# Fitting a nanobody to the strands and short helix of MGC131203

The site addressed here on the MGC131203 protein, from Euteleostomi, mixes conflicting kinds of chemistry. Acidic side chains on a short helix and basic ones nearby lie among leucine, valine and isoleucine side chains on strands and loops. A binder has to cover the nonpolar surface without stranding the charges around it, which give up water only at a cost.

Target sequence: MANIQLSEDSVRIITVTKETSLGLSLVGGISRTEELLIFIKDIIPGGDCHKDGRLKPGDQLVSINKESLVGVSCEQAKCILNRAKLRKGPIWEIAFITLGREH

Starting nanobody: EVQLVESGGGLVQPGGSLRLSCTASGMLHLILRMGWYRQAPGNQRELAATITIFGRINYADSVKGRFTISRDKNTVYLQMNSLKPEDTAVYYCHLRLLVGETTTEDYWGQGTQVTVSS

A model of the two together, with the target as the first chain:
């Protein structure tokens, strides 16, 4: 839908066990109001998010480990993911919006 | 524990300006919305300005064009210009957090007095 799920009340947060790699392929998008958005392009088989199962291709990513992905370029998002990979700790904390699959 | 520290209130003449700030600290998970509500004597608390995690801003009609809300990480600011006597109120910082998968919690500051008087 053209109304891109930008309600803060649609944001969900999950904690994914960190074992190997996050396992997400990202793609950038732009809303009708020109906000930069980050979406899941693909979920890599065998990665931590695939094993968890709650994320799907097309979901919008809002933050990872408390670092915002709203208003960032795809390059900035890759930097944020790299920092999250290097952070010690047992989890990926992921905030996201399910686009079109629960509405 | 979540704490909100408000500052910037005071006494100002009509036409003057004040800048409110509110810094959230403690066990902040994800801030969905921050903003300011106000309560004048004898009135109910009402929205003045809010800003969401997506940067969407909502102003009360009575302050639109005179107040500007902005956010820098865990701090929210309210620039109040062209102040009028009817802006006199206690201004409360408000914070909405996402603290569970879909569970939200609301937190309020102690309030800061703004008085606009000759």
């Amino acid at each position: 839908m053209a109304n891109i799920q930008l309600s803060e009340d649609s944001v969900r947060i999950i904690t994914v066990t960190k074992e190997t790699s996050l396992g997400l392929s990202l793609v950038g998008g732009i809303s009708r109001t020109e906000e930069l958005l980050i979406f899941i392009k693909d979920i890599i088989p065998g990665g931590d998010c695939h094993k968890d199962g709650r994320l799907k291709p097309g979901d919008q990513l809002v933050s990872i480990n408390k670092e915002s992905l709203v208003g960032v370029s795809c390059e900035q998002a890759k930097c944020i993911l790299n920092r999250a990979k290097l952070r010690k700790g047992p989890i990926w904390e992921i905030a996201f919006i399910t686009l079109g699959r629960e509405h | 524990e979540v704490q909100l520290v408000e500052s910037g209130g005071g006494l100002v003449q009509p036409g003057g300006s004040l800048r409110l700030s509110c810094t959230a600290s403690g066990m902040l998970h994800l801030i969905l919305r921050m903003g300011w509500y106000r309560q004048a004597p004898g009135n109910q608390r009402e929205l003045a300005a809010t800003i969401t995690i997506f940067g969407r801003i909502n102003y009360a009609d009575s302050v639109k064009g005179r107040f500007t809300i902005s956010r820098d990480k865990n701090t929210v600011y309210l620039q109040m210009n062209s102040l009028k006597p009817e802006d006199t109120a206690v201004y409360y910082c408000h914070l909405r957090l996402l603290v569970g998968e879909t569970t939200t919690e609301d937190y309020w500051g102690q309030g800061t007095q703004v008085t606009v008087s000759s």

All the structures and effects described here come from computational prediction of the binding interface, not from measurement. Residues are numbered sequentially along each chain, with no antibody numbering scheme. Each mutant is built on the running best, initially the starting nanobody, and compared with it.

## 1. R33E, F54M, G100M and E101V

The first mutant alters all three binding loops. Binder R33, in CDR1, forms a salt bridge with target E8. F54, in CDR2, rests against target L6, S7, E8, V11, V62, V70 and I97. In CDR3, G100 grazes target I13, while E101 pairs with target R12 and R54, lies against I14 and makes a backbone hydrogen bond with I13.

The predicted interaction loses a great deal of strength against the running best, and the edits are dropped. The mutant has no reliable pose from which to read contacts. Placing an acid opposite E8 and removing an aromatic ring and a bridging carboxylate could all do harm, but their effects cannot be separated.

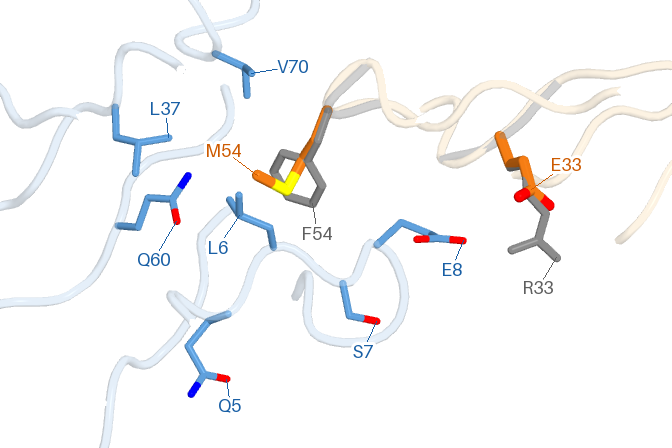
F54M and R33E, overlaid on the earlier pose near target L6, S7, E8 and V70, with old side chains in gray, new ones in orange and target residues in blue. Only one of the repeated predictions is pictured each time, with dashes for its possible hydrogen bonds; only those that persist from model to model count as bonds in the text.

## 2. I53G

Binder I53, in CDR2, only brushes target E8, V62 and V70. Glycine removes its side chain entirely.

I53G is predicted to be strongly unfavorable for binding and is not kept. No dependable pose emerges, and such light contacts hardly explain the loss. One possibility is that a branched residue steadies the loop that presents F54, whereas glycine lets it wander.

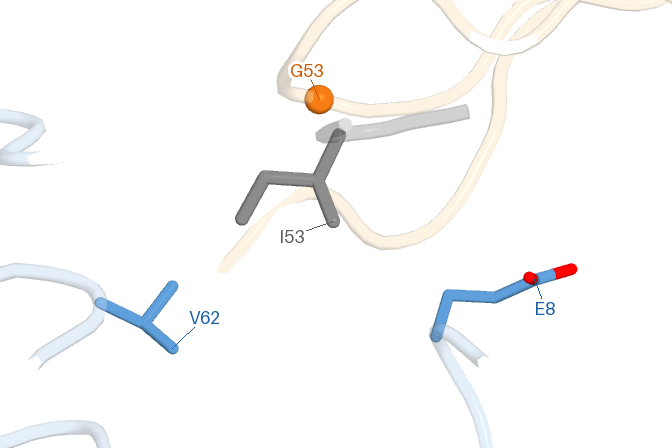
I53G, superimposed on the earlier pose beside target E8 and V62.

## 3. F54S

The ring of binder F54 covers the patch formed by target L6, V11, V62, V70 and I97, with S7 and E8 at its rim. This edit replaces it with a small polar side chain.

The computed outcome of F54S for engagement of the target is a large loss, so phenylalanine stays. The mutant cannot be placed with confidence. Serine is probably too short to cover the patch, and its hydroxyl has little to gain among hydrocarbon side chains.

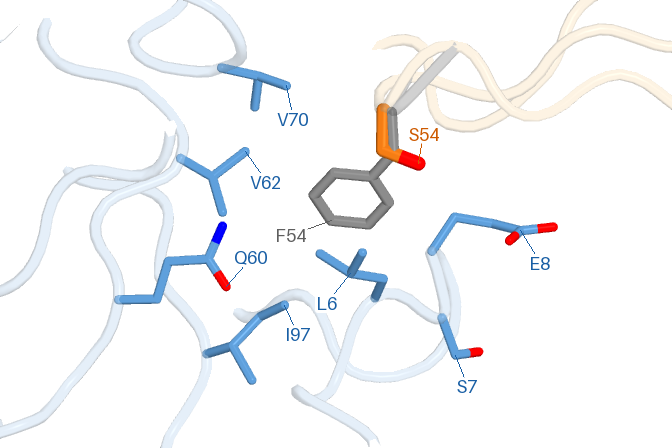
F54S, set onto the earlier pose among target L6, V62, V70 and I97.

## 4. F54L

Leucine offers the same target patch, from L6 and V11 across to V62, V70 and I97, a smaller side chain that is still nonpolar.

When F54L is introduced into the running best, predicted binding is weakened, and the edit is set aside. The loss is clear but smaller than with serine, although this pose is also uncertain. Hydrophobicity seems to supply part of what the patch needs, with the rest coming from the size and flat shape of the ring.

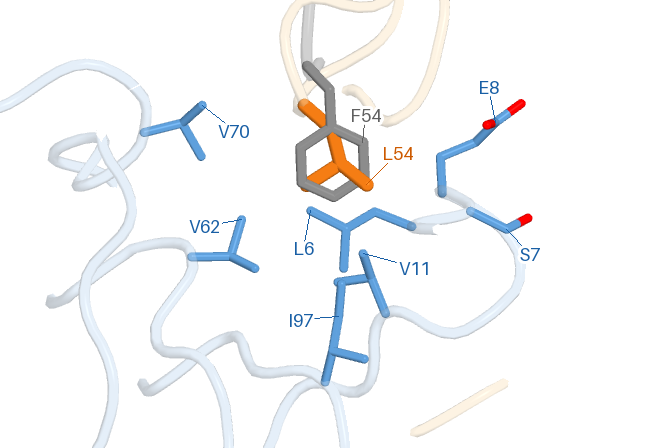
F54L, with target L6, V11, V62, V70 and I97 around it.

## 5. L32T

Binder L32, in CDR1, lies against target E8 and V11. Threonine is shorter, branches closer to the backbone and carries a hydroxyl.

The modelled interaction of the L32T mutant is far weaker than that of the running best, and leucine is retained. No convincing pose is found. Leucine probably has the reach to cover V11 and the nonpolar stem of E8, where threonine would leave a gap.

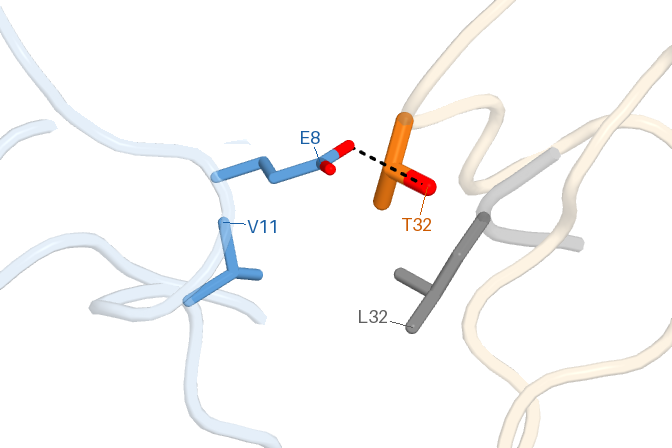
L32T beside target E8 and V11.

## 6. L28E, F54M, E101K and T102Q

Binder L28, in CDR1, has no persistent target contact, and T102, in CDR3, skims target R12. F54 occupies the nonpolar patch, and E101 pairs with target R12 and R54.

Together these edits are predicted to be very unfavorable for binding, and none is carried forward. The placement is again unreliable. Lysine would bring a positive charge toward the arginines, and methionine lacks the ring of F54, but neither can be singled out as the cause.

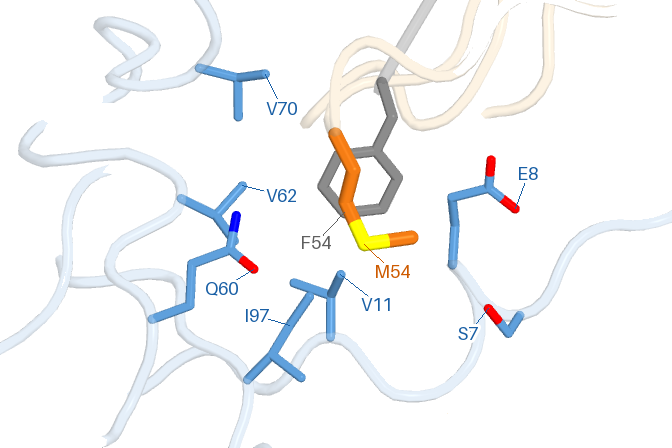
F54M near target E8, V11, V62, V70 and I97.

## 7. E101Y

Binder E101 makes salt bridges with target R12 and R54, contacts I14 and holds I13 through a backbone hydrogen bond. Tyrosine exchanges its charge for an aromatic ring.

The predicted outcome of E101Y is an improvement in engagement, and this mutant becomes the running best. Y101 keeps the backbone bond to I13 and settles against target R12, I14 and F96. The salt bridges disappear, as does a contact between binder R56 and target L6.

Exposed ion pairs often yield little, because water solvates both partners well. A ring that lies along an arginine and also reaches I14 and F96 plausibly gains more by burying surface. The valine and lysine tried here earlier offer no such ring, although both came with other edits.

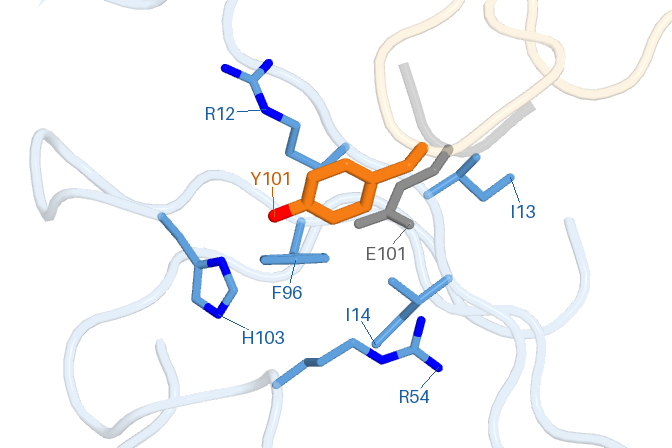
E101Y among target R12, I13, I14, R54 and F96.

## 8. T52V

Binder T52, in CDR2, sits against target E8. Valine has almost the same shape, with a methyl group in place of the hydroxyl.

With T52V in the running best, binding is predicted to be greatly weakened, so the edit is discarded. The model gives no trustworthy pose. Since the size hardly changes, polarity is the likely issue: a hydroxyl may be a better neighbor for the E8 carboxylate, or may help to organize the loop.

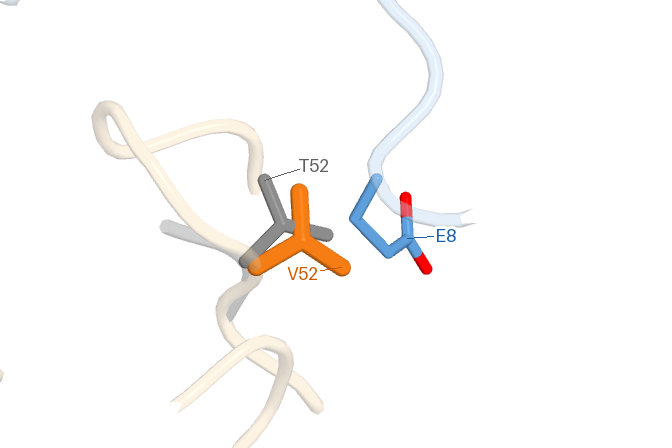
T52V, overlaid on the earlier pose next to target E8.

## 9. T52R

Here the compact T52 beside target E8 gives way to a long, positively charged side chain.

The T52R mutant loses much of the running best's predicted strength and is not kept. Its pose is unresolved. An opposite charge is apparently not enough: binder R33 already pairs with E8, and another arginine may crowd a space shared with L32 and F54.

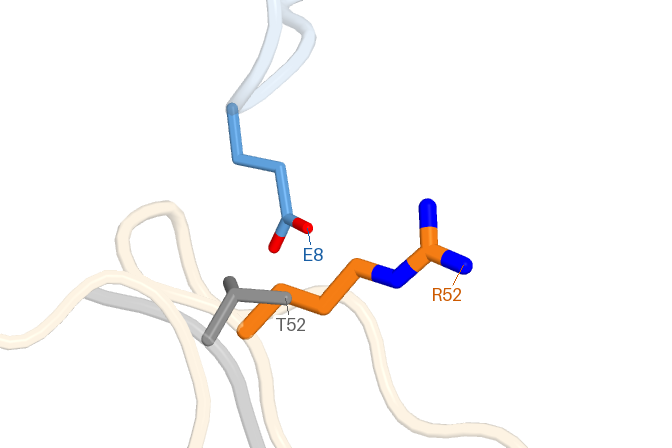
T52R beside target E8.

## 10. H29M

Binder H29, in CDR1, makes only glancing contact with target K66. Methionine replaces its polar ring with a flexible, nonpolar chain.

H29M is computed to be highly unfavorable for binding, and the running best stands. No credible pose results, and the slight original contact does not account for so large an effect. The position may influence the shape of CDR1.

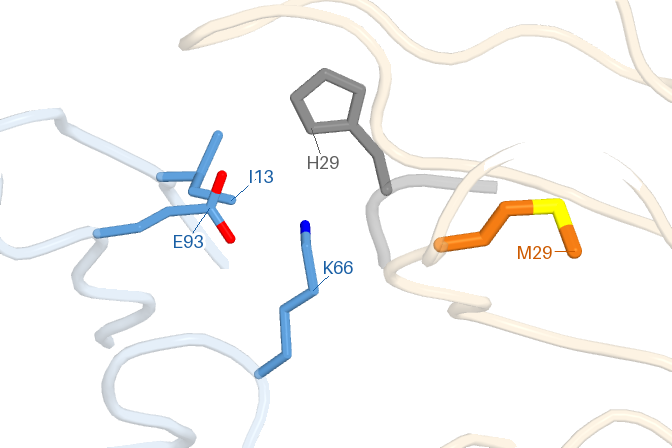
H29M, superimposed on the earlier pose near target I13, K66 and E93.

## 11. L32H, R96Y, L98W and Y101V

Binder L32 contacts target E8 and V11. In CDR3, R96 at this stage just reaches target D9, L98 lies along V11, R12 and I13, and Y101 covers R12, I14 and F96 while bonding to the I13 backbone.

The modelled outcome for engagement is a severe loss, and all four edits are abandoned. The mutant has no well-defined placement. Histidine adds polarity, tryptophan adds bulk and valine removes a ring, all where side chains already fit closely, but the share of each is unknown.

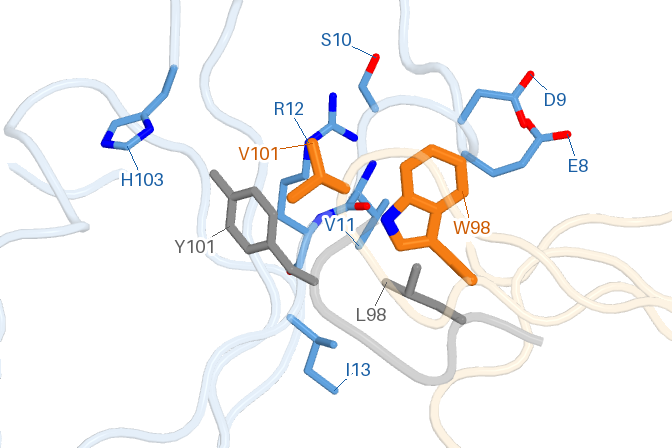
Y101V and L98W, laid onto the earlier pose along target V11, R12 and I13.

## 12. T102D

In the running best, binder T102 rests against target R12. Aspartate is similar in size but negatively charged.

When T102D is introduced, predicted binding is improved, and this mutant is the new running best. D102 still lies against R12, and binder Y101 gains a hydrogen bond to target E102. No salt bridge appears, so the benefit may come from looser attraction to the arginine, whose acidic partner was removed by E101Y, or from a small repositioning of the tyrosine.

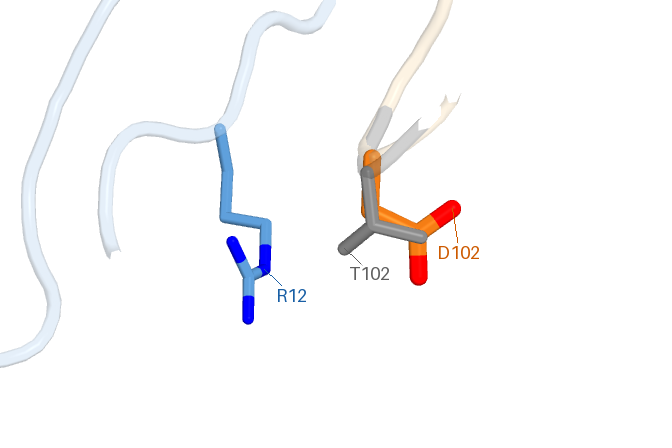
T102D next to target R12.

## 13. L28I, H29T, I57K and G100S

Binder L28 and the CDR2 residue I57 have no lasting contact with the target. H29 grazes target K66, and G100 grazes I13.

The predicted interaction gains strength over the running best, and all four edits are carried forward. I28 and T29 each make a backbone hydrogen bond to target K66. K57 stays clear of the target, and S100 still only brushes I13.

Isoleucine and threonine both branch next to the backbone, which may favor a CDR1 conformation that meets K66. That would be consistent with the poor showing of unbranched methionine at position 29, but no edit in this group is tested alone.

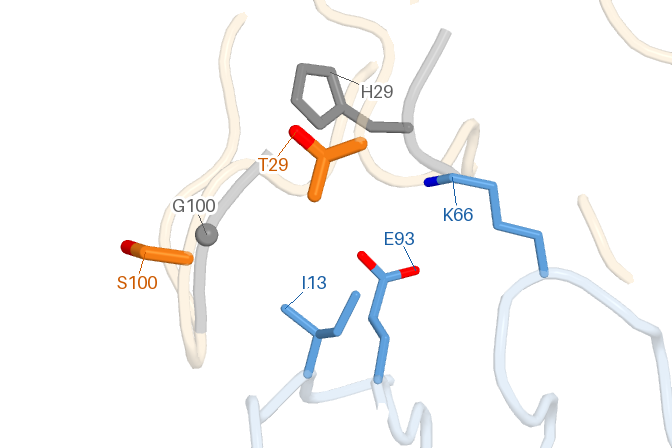
H29T and G100S, with target I13, K66 and E93.

## 14. R96K

Binder R96 now forms a salt bridge with target D9. Lysine keeps the charge on a slightly shorter side chain.

R96K is predicted to be about neutral for binding, and arginine is retained. K96 makes no sustained contact with the target. The bridge to D9 therefore seems to add little, although a positive charge nearby may still matter.

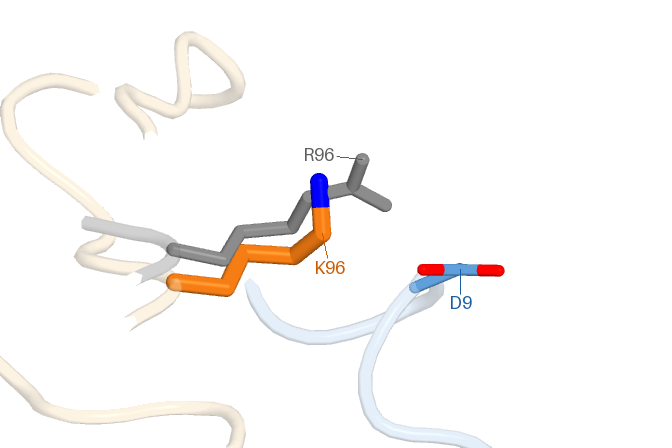
R96K near target D9.

## 15. T52N

Binder T52 still sits against target E8. Asparagine is a little larger and remains polar and uncharged.

The computed outcome of T52N is essentially no change in engagement, so the running best keeps threonine. N52 stays against E8 and forms a hydrogen bond with it, while binder R56 gains one to target T33. These bonds may merely replace bonds to water. Taken with valine and arginine, the result suggests that position 52 needs a compact, polar side chain.

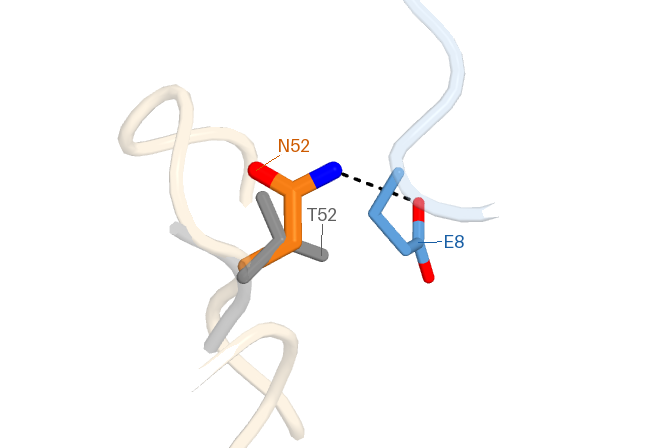
T52N beside target E8.

## 16. N58K

Binder N58, in CDR2, has no regular contact with the target. Lysine adds length and a positive charge.

When N58K is introduced into the running best, predicted binding is left essentially unchanged, and the edit is not adopted. K58 does not engage the target either, probably because the position faces solvent.

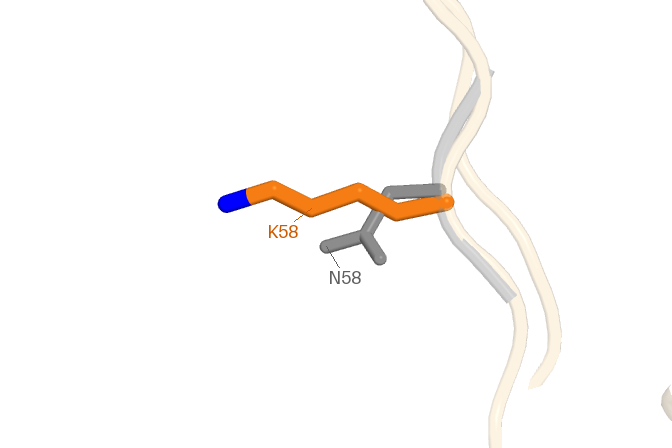
N58K, with no target residue close enough to be drawn.

## What this target wants from a binder

The best design overall is mutant 13, which carries L28I, H29T, I57K, G100S, E101Y and T102D. Its predicted binding is far better than that of the starting nanobody, and its interface is modelled with moderate confidence.

Final nanobody: EVQLVESGGGLVQPGGSLRLSCTASGMITLILRMGWYRQAPGNQRELAATITIFGRKNYADSVKGRFTISRDKNTVYLQMNSLKPEDTAVYYCHLRLLVSYDTTEDYWGQGTQVTVSS

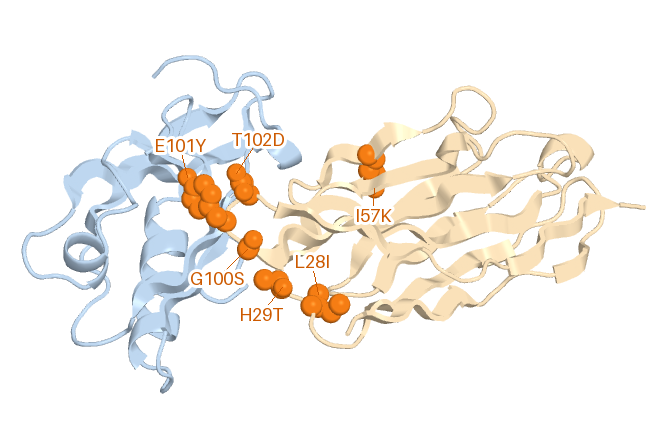
The whole final complex, with the target in pale blue, the binder in pale orange and side chains that differ from the start as orange spheres.

The predictions favor two aromatic anchors on the binder: F54 on the target's L6, V11, V62, V70 and I97 patch, and Y101 against R12, I14 and F96, with its backbone bonded to I13. Between them, binder L32 covers target E8 and V11, while L30 and L98 add nonpolar contact along the V11 to I13 stretch, though neither of those two is tested alone.

Around this core, the models favor a compact polar residue at binder position 52 and aspartate at 102, near target R12. The favored design also keeps R33 paired with target E8 and brings the backbone of I28 and T29 to K66, features examined only in groups of edits. Position 96 tolerates either arginine or lysine, and position 58 either asparagine or lysine.

The predictions argue against smaller side chains at 54, threonine at 32, glycine at 53, methionine at 29, and either valine or arginine at 52. On this surface, close coverage of nonpolar groups appears to matter more than the number of salt bridges, and even a residue that scarcely meets the target should be changed with care.